# Side-chain swaps in a minibinder against a sigma-B-controlled starvation protein

The surface this binder covers is formed by two helical stretches and their adjoining loops, where aromatic rings, prolines and a methionine lie among charged side chains and exposed backbone. It belongs to the starvation-induced protein controlled by sigma-B, from Paenibacillaceae. The binder has 63 residues and meets it with two helices.

Target sequence: MAKVLEKDKELKEKASEKASSEKASSEKASKESSSSRSSSKSGQDSELLSLLNQQIANWAVLHMKIHQHHWYVKGPNFFPLHVKFQELYEEASLTLDELAERLLAVGGQPVSTSKEIARAATIEEHEPLETAEEMVRSLRDDYKQLIEETGEAMELAEEEKDEGTHDMLLELKTKLEKHVWMLNAHLGREVE

Starting binder: MDKMAKEYLKFRELYKIEYAMLEKMLKESGGKNAEKLLYMMEESKKSMERFYEMFKKYVKENQ

Predicted starting complex, target first:
């Protein structure tokens, strides 16, 4: 009885992964041929796919952090920052989706559970901060970290001649640089 | 108009709105929390002016 249920679980798992059109009759040949198929062989570029997944996880964490800032901001600057944080967490949601869809397009699989995201993310979480200044500073520093990590992924994409991933990441990096500039302006720091 | 220039003006406008909201609160409060409201109004005004100066400087430097 238990073995039958485990076989059903394996078949469901196989079917959902294979949601592709392929039949069971190619199981043995597809085992060898899926390891020899050119797109499956690109699993040797796991360093780029791993960094993209790390960024997906980072954007998921940051999406929640910006919501946290949005909920807890108070005092002077409340209204402008409440509005701006909403714009930025909405942008974070779109960025997360774009990265995940790009990863799928190049043959990877996005992290998609809280446990996977927590394990892969490098963005640090924190308890709600007390002041608007602390929140803006935290977000700026998170963006700076993402700018650096996005640059590392860009170098890998260039080495693999993955122009689509490179161009997407360049656009993201440039956008984040403008956000850092604006957040520094809000903090009253000089913008060179 | 450049996107950065628009962003500076947007923040200036948001601070102008905040100032107006605080001013209304002050008038309706009957003096309650007046010191805190006046402080917050002054900070909003400073930020509004700062973002407008940044806008003018940015436009001048990027003609």
């Amino acid at each position: 009885m238990a073995k039958v249920l485990e076989k059903d679980k394996e078949l469901k798992e196989k079917a959902s992964e294979k949601a592709s059109s392929e039949k069971a009759s190619s199981e043995k040949a597809s085992k060898e041929s899926s390891s020899s198929r050119s797109s499956s062989k690109s699993g040797q570029d796991s360093e780029l796919l791993s960094l993209l997944n790390q960024q997906i996880a980072n954007w998921a964490v940051l999406h929640m952090k910006i919501h946290q800032h949005h909920w807890y901001v108070k005092g002077p600057n409340f209204f402008p920052l409440h509005v701006k944080f909403q714009e930025l967490y909405e942008e974070a949601s779109l960025t997360l989706d774009e990265l995940a869809e790009r990863l799928l397009a190049v043959g990877g699989q996005p992290v998609s559970t809280s446990k996977e995201i927590a394990r892969a993310a490098t963005i640090e979480e924190h308890e709600p901060l007390e002041t608007a200044e602390e929140m803006v500073r935290s977000l700026r520093d998170d963006y700076k970290q993402l700018i650096e990590e996005t640059g590392e992924a860009m170098e890998l994409a260039e080495e693999e001649k993955d122009e689509g991933t490179h161009d997407m990441l360049l656009e993201l990096k440039t956008k984040l640089e403008k956000h850092v500039w604006m957040l520094n302006a809000h903090l009253g720091r000089e913008v060179e | 108009m450049d996107k950065m220039a628009k962003e500076y003006l947007k923040f200036r406008e948001l601070y102008k709105i905040e100032y107006a909201m605080l001013e209304k609160m002050l008038k309706e409060s009957g003096g309650k929390n007046a010191e805190k409201l006046l402080y917050m109004m002054e900070e909003s005004k400073k930020s509004m002016e700062r973002f407008y100066e940044m806008f003018k400087k940015y436009v001048k430097e990027n003609q």

Nothing here is measured in a lab: every structure is predicted, and every outcome is a computed judgment of the interface. Each trial makes one swap in the template, meaning the best design so far, and only a swap that improves on the template is carried forward.

## Trial 1: R50I

Is R50I deleterious to binding of the target?

Result: Yes, it is predicted to be deleterious. In the template, R50 on the binder's second helix hydrogen-bonds to the backbone of target A185 and H186. Isoleucine is shorter and has no side-chain donor, and the variant cannot be placed reliably on the target. Losing those bonds is the likely cost, and R50 stays.

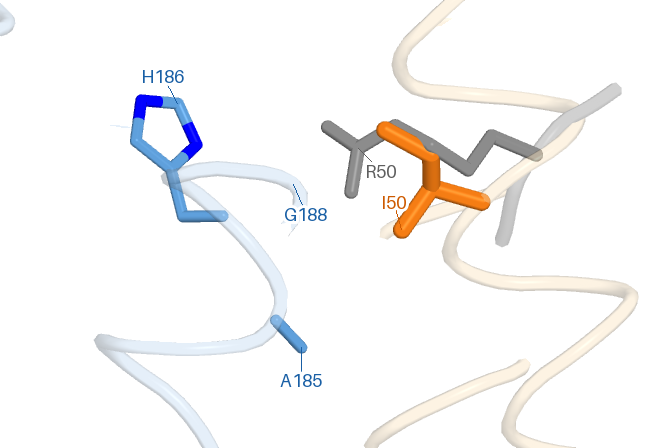
R50I beside target A185, H186 and G188, with the old side chain in gray, the new one in orange and target residues in blue. The close-ups each come from a single predicted structure, whose polar contacts are dashed; the text goes by what most predictions agree on, which may be fewer bonds.

## Trial 2: E18K

True or false: the E18K variant binds the target less tightly than the template does.

Result: True, it is predicted to bind less tightly. Binder E18, on the first helix, hydrogen-bonds to the backbone of target N77, F78 and F79, where a loop runs into a helix. Such helix starts tend to expose NH groups, which probably suit a positively charged donor like lysine poorly. No dependable pose emerges, and the swap is dropped.

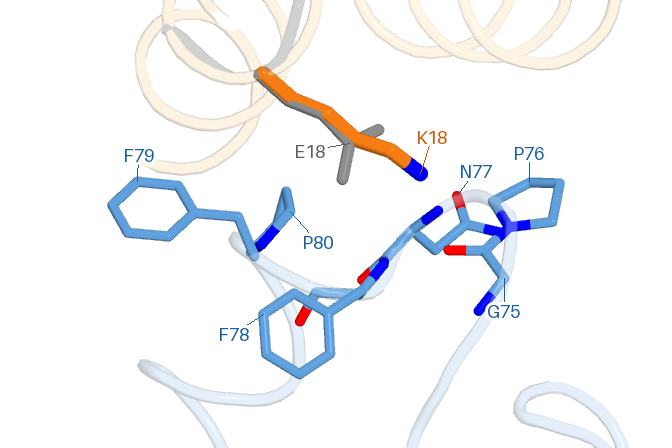
E18K, laid onto the earlier design's pose, near target G75 through P80.

## Trial 3: K10L

Is the K10L variant worth synthesizing if the goal is tighter binding?

Result: No, it is expected to bind worse. K10, on the binder's first helix, forms a salt bridge with target E87, which also lies near the binder's acidic E7. Leucine removes the positive charge and may leave that repulsion uncompensated. The variant's placement is uncertain, and the template keeps K10.

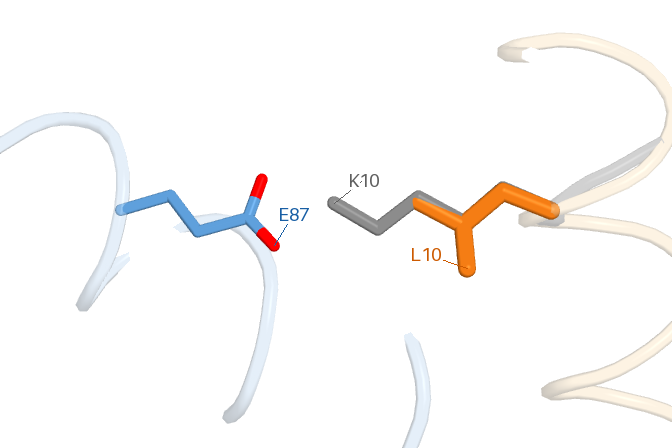
K10L, overlaid on the earlier design's pose, with target E87.

## Trial 4: F51I

Is F51I deleterious to binding?

Result: Yes, predicted binding suffers. F51, on the binder's second helix, rests against target H186. A smaller, branched isoleucine probably cannot replace a flat ring against the histidine, although the modelled complex is too uncertain to show this. F51 is retained.

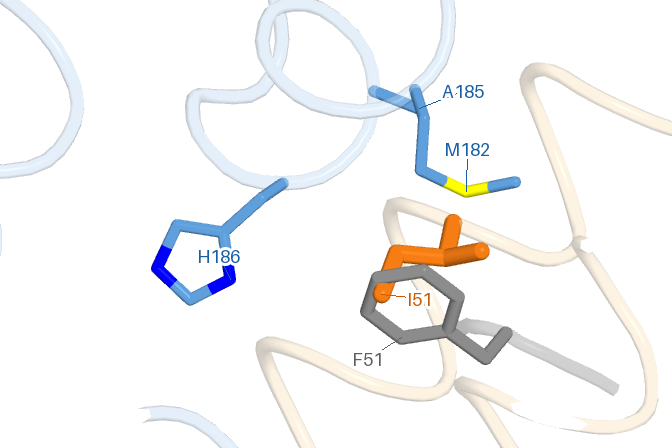
F51I with target M182, A185 and H186.

## Trial 5: E18Y

True or false: the E18Y variant binds less tightly than the template.

Result: True, its computed binding is weaker. The variant finds no convincing position on the target. Tyrosine's rigid ring may be unable to bring its hydroxyl to the target backbone at N77 through F79, where glutamate bonds. The template is unchanged.

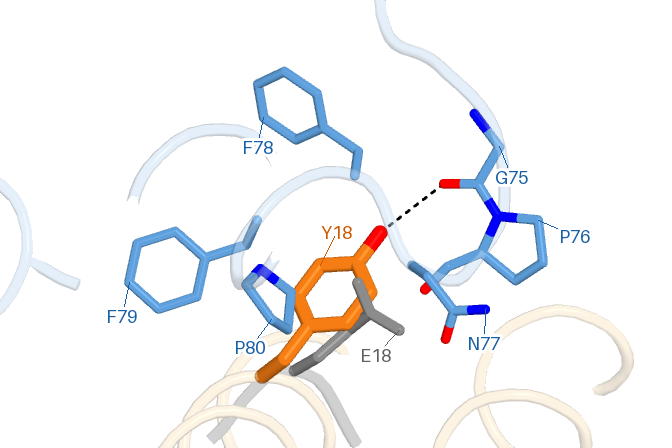
E18Y beside the target stretch from G75 to P80.

## Trial 6: E18G

Is the E18G variant worth making for tighter binding?

Result: Probably not; predicted binding looks about the same. Glycine gives up glutamate's hydrogen bonds and only grazes target F79 and P80. The binder shifts, bringing its M54 against target R189 and E190 and its F55 against target W181. Binder E7 moves away from the like charge of target E87, while binder Y8 and M40 leave target M182 and G75, respectively.

These changes may cancel out, or glutamate's bonds may barely repay the cost of taking its charge out of water. The swap is not adopted.

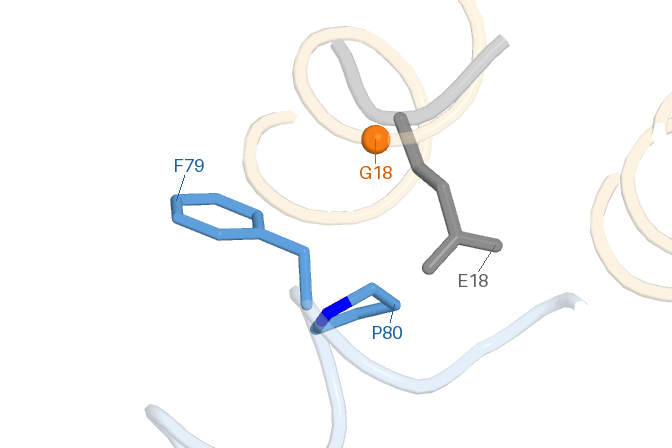
E18G near target F79 and P80, with the old binder laid onto the new pose.

## Trial 7: E18Q

Is E18Q deleterious to binding of the target?

Result: No; it is predicted to be highly advantageous. Where glutamate bonds to the backbone of target N77, F78 and F79, glutamine bonds to that of P76 and F79, and it still leans on F79. Its amide is similar in size to the carboxylate but is neutral and can both donate and accept hydrogen bonds. That probably lets it pair with backbone carbonyl and NH groups alike without burying a charge. E18Q joins the template.

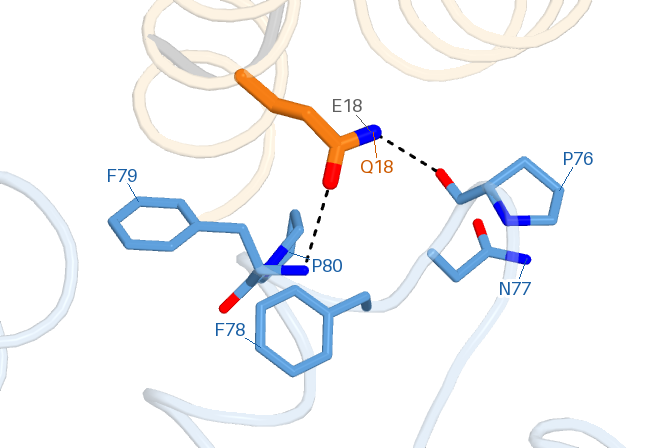
E18Q with target P76 through P80, the old binder superimposed on the new pose.

## Trial 8: M4F

True or false: the M4F variant binds less tightly than the template.

Result: True, and the predicted loss is large. M4, near the start of the binder's first helix, lies against target K178 and W181. Methionine can bend to fit such neighbours, whereas phenylalanine may be too wide and stiff. The variant has no trustworthy pose, and M4 stays.

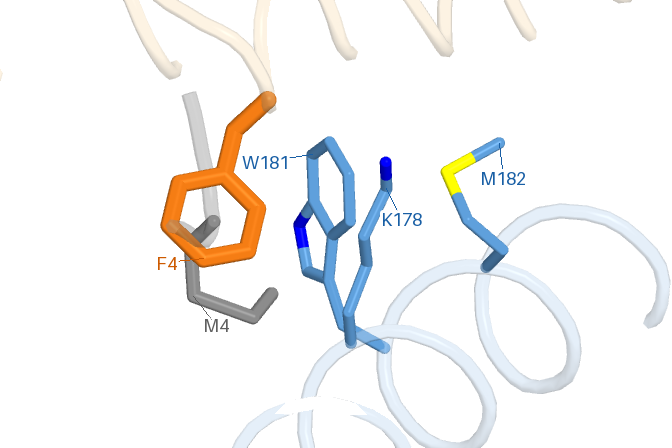
M4F beside target K178, W181 and M182.

## Trial 9: Q18L

Is the Q18L variant worth synthesizing for tighter binding?

Result: No, it is expected to bind far worse. Leucine is neutral and roughly glutamine's size, but its side chain cannot hydrogen-bond to the backbone of target P76 and F79. The binder no longer settles clearly on the target, which suggests that glutamine's polar tip matters as well as its lack of charge. Q18 remains.

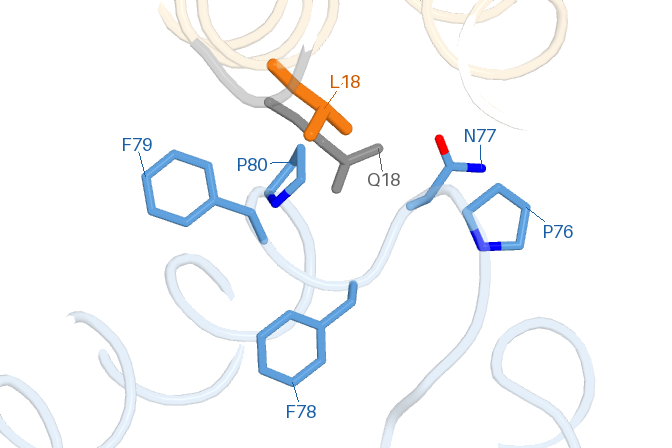
Q18L with target P76, N77, F78, F79 and P80.

## Trial 10: K3E

Is K3E deleterious to binding?

Result: No; it is computed to be advantageous. K3, on the binder's first helix, has no consistent contact with the target, whereas E3 forms a salt bridge with target K178. Offering that lysine an opposite charge plausibly explains the gain, and an acidic residue near a helix's N-terminus may also steady the helix. The template now carries K3E+E18Q.

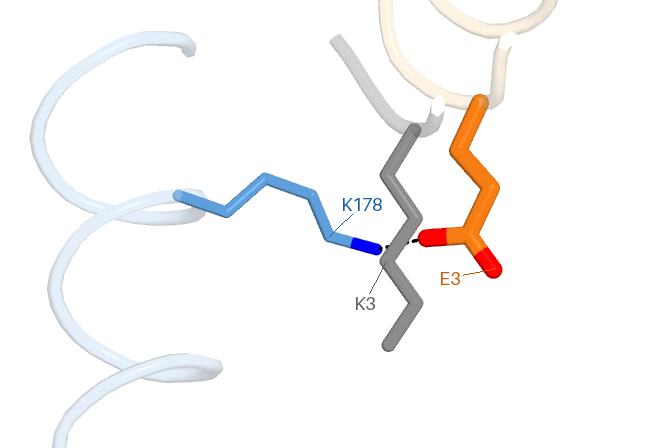
K3E beside target K178.

## Trial 11: L14W

True or false: the L14W variant binds less tightly than the template.

Result: False; it is predicted to bind more tightly. L14, on the binder's first helix, covers target F79, P80 and V83. Tryptophan keeps these contacts and extends to target K84 and E87, so its broad ring probably helps by burying more surface. Elsewhere, binder Y15 gains a hydrogen bond to target H186, while binder K10 comes close to the like charge of target K84. L14W is carried forward.

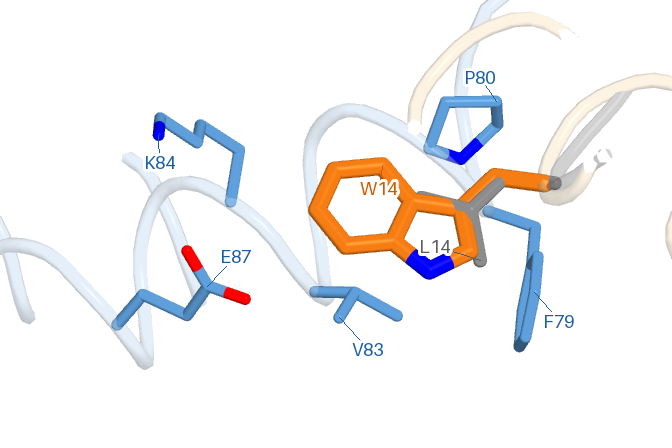
L14W with target F79, P80, V83, K84 and E87.

## Trial 12: Q18W

Is the Q18W variant worth making if the goal is tighter binding?

Result: No, its modelled binding is worse. Tryptophan keeps a hydrogen bond to the backbone of target P76 and touches P76, F78, F79 and P80, but loses the bond to F79.

The binder also moves. On its second helix, M40 meets target P76, S47 hydrogen-bonds to target N77 and F51 reaches target A185, while its M4, E7 and Y8 all come away from target M182. Making room for the ring seems to cost more than the new contacts return, and Q18 is kept.

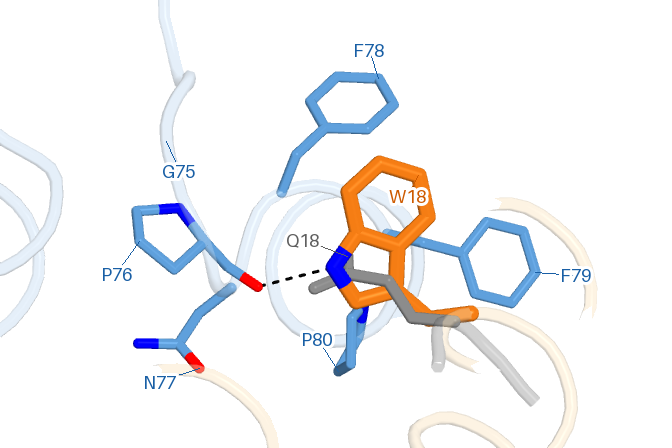
Q18W near target G75 through P80, with the old binder laid onto the new pose.

## Trial 13: F51N

Is F51N deleterious to binding of the target?

Result: Yes, it is predicted to be severely deleterious. Small, polar asparagine replaces the ring that lies against target H186, and the binding arrangement becomes unclear. Together with F51I, this suggests that the position favors a large, flat, nonpolar side chain. The template keeps F51.

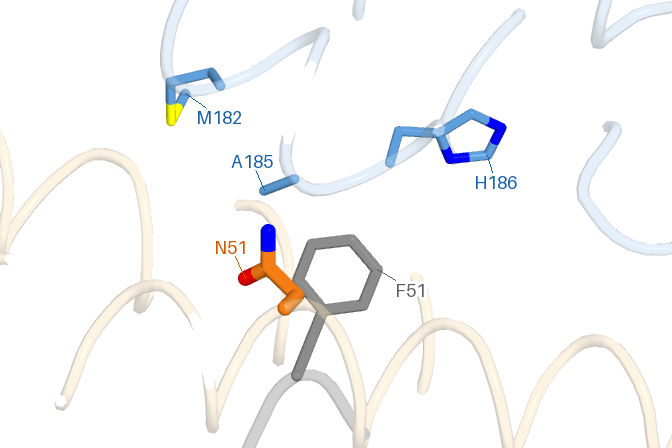
F51N beside target M182, A185 and H186.

## Trial 14: Y8F

True or false: the Y8F variant binds less tightly than the template.

Result: True, it is predicted to bind far less tightly. Y8, on the binder's first helix, sits against target M182. Phenylalanine lacks only the hydroxyl, yet the variant cannot be positioned with confidence. The contacts do not explain this, since that hydroxyl shows no hydrogen bond to the target. Y8 stays.

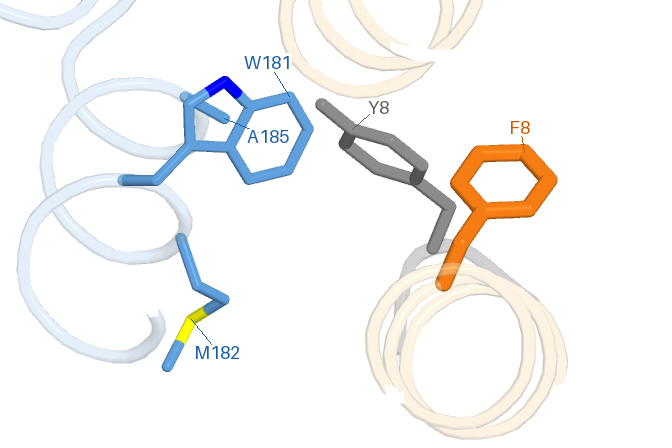
Y8F with target W181, M182 and A185.

## Trial 15: Y8H

Is the Y8H variant worth synthesizing for tighter binding?

Result: No, it is expected to bind worse. Histidine touches target M182 as tyrosine does, so the contacts again leave the loss unexplained. Both size and polarity may matter here, since histidine is polar but smaller and phenylalanine has no polar group. The swap is set aside.

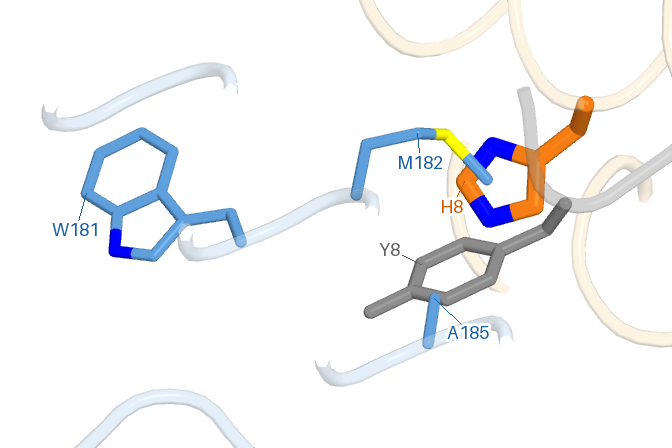
Y8H beside target W181, M182 and A185.

## The design with K3E+L14W+E18Q

The overall best design carries K3E+L14W+E18Q. It is predicted to bind far better than the starting binder, and its interface is modelled with confidence.

Final binder: MDEMAKEYLKFREWYKIQYAMLEKMLKESGGKNAEKLLYMMEESKKSMERFYEMFKKYVKENQ

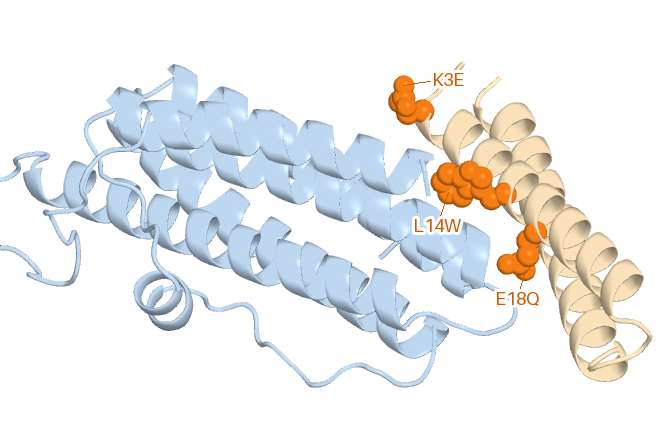
The whole final complex, with the target in pale blue, the binder in pale orange and the side chains changed by K3E+L14W+E18Q as orange spheres.

## What does this target want from a binder?

At the target's exposed backbone around P76 to F79, the predictions favor glutamine at binder position 18, a neutral side chain that both donates and accepts hydrogen bonds. Next to it, they favor a broad tryptophan at binder position 14, spanning target F79, P80 and V83. Binder F11, Y15, I17 and M21 also contact this region, though no swap tests them.

Along the target helix from W181 to H186, the preferred binder residues are a flexible M4, a tyrosine at position 8, an aromatic F51 and an R50 that can bond to backbone. The predictions also favor opposite charges, with binder K10 facing target E87 and binder E3 near target K178. The E3 salt bridge does not appear in the final model, so that pairing is less certain.

The predictions argue against charged, bulky or purely nonpolar side chains at binder position 18, phenylalanine at 4, and phenylalanine or histidine at 8. They likewise disfavor giving up the ring at 51 or trading K10 or R50 for a branched hydrocarbon.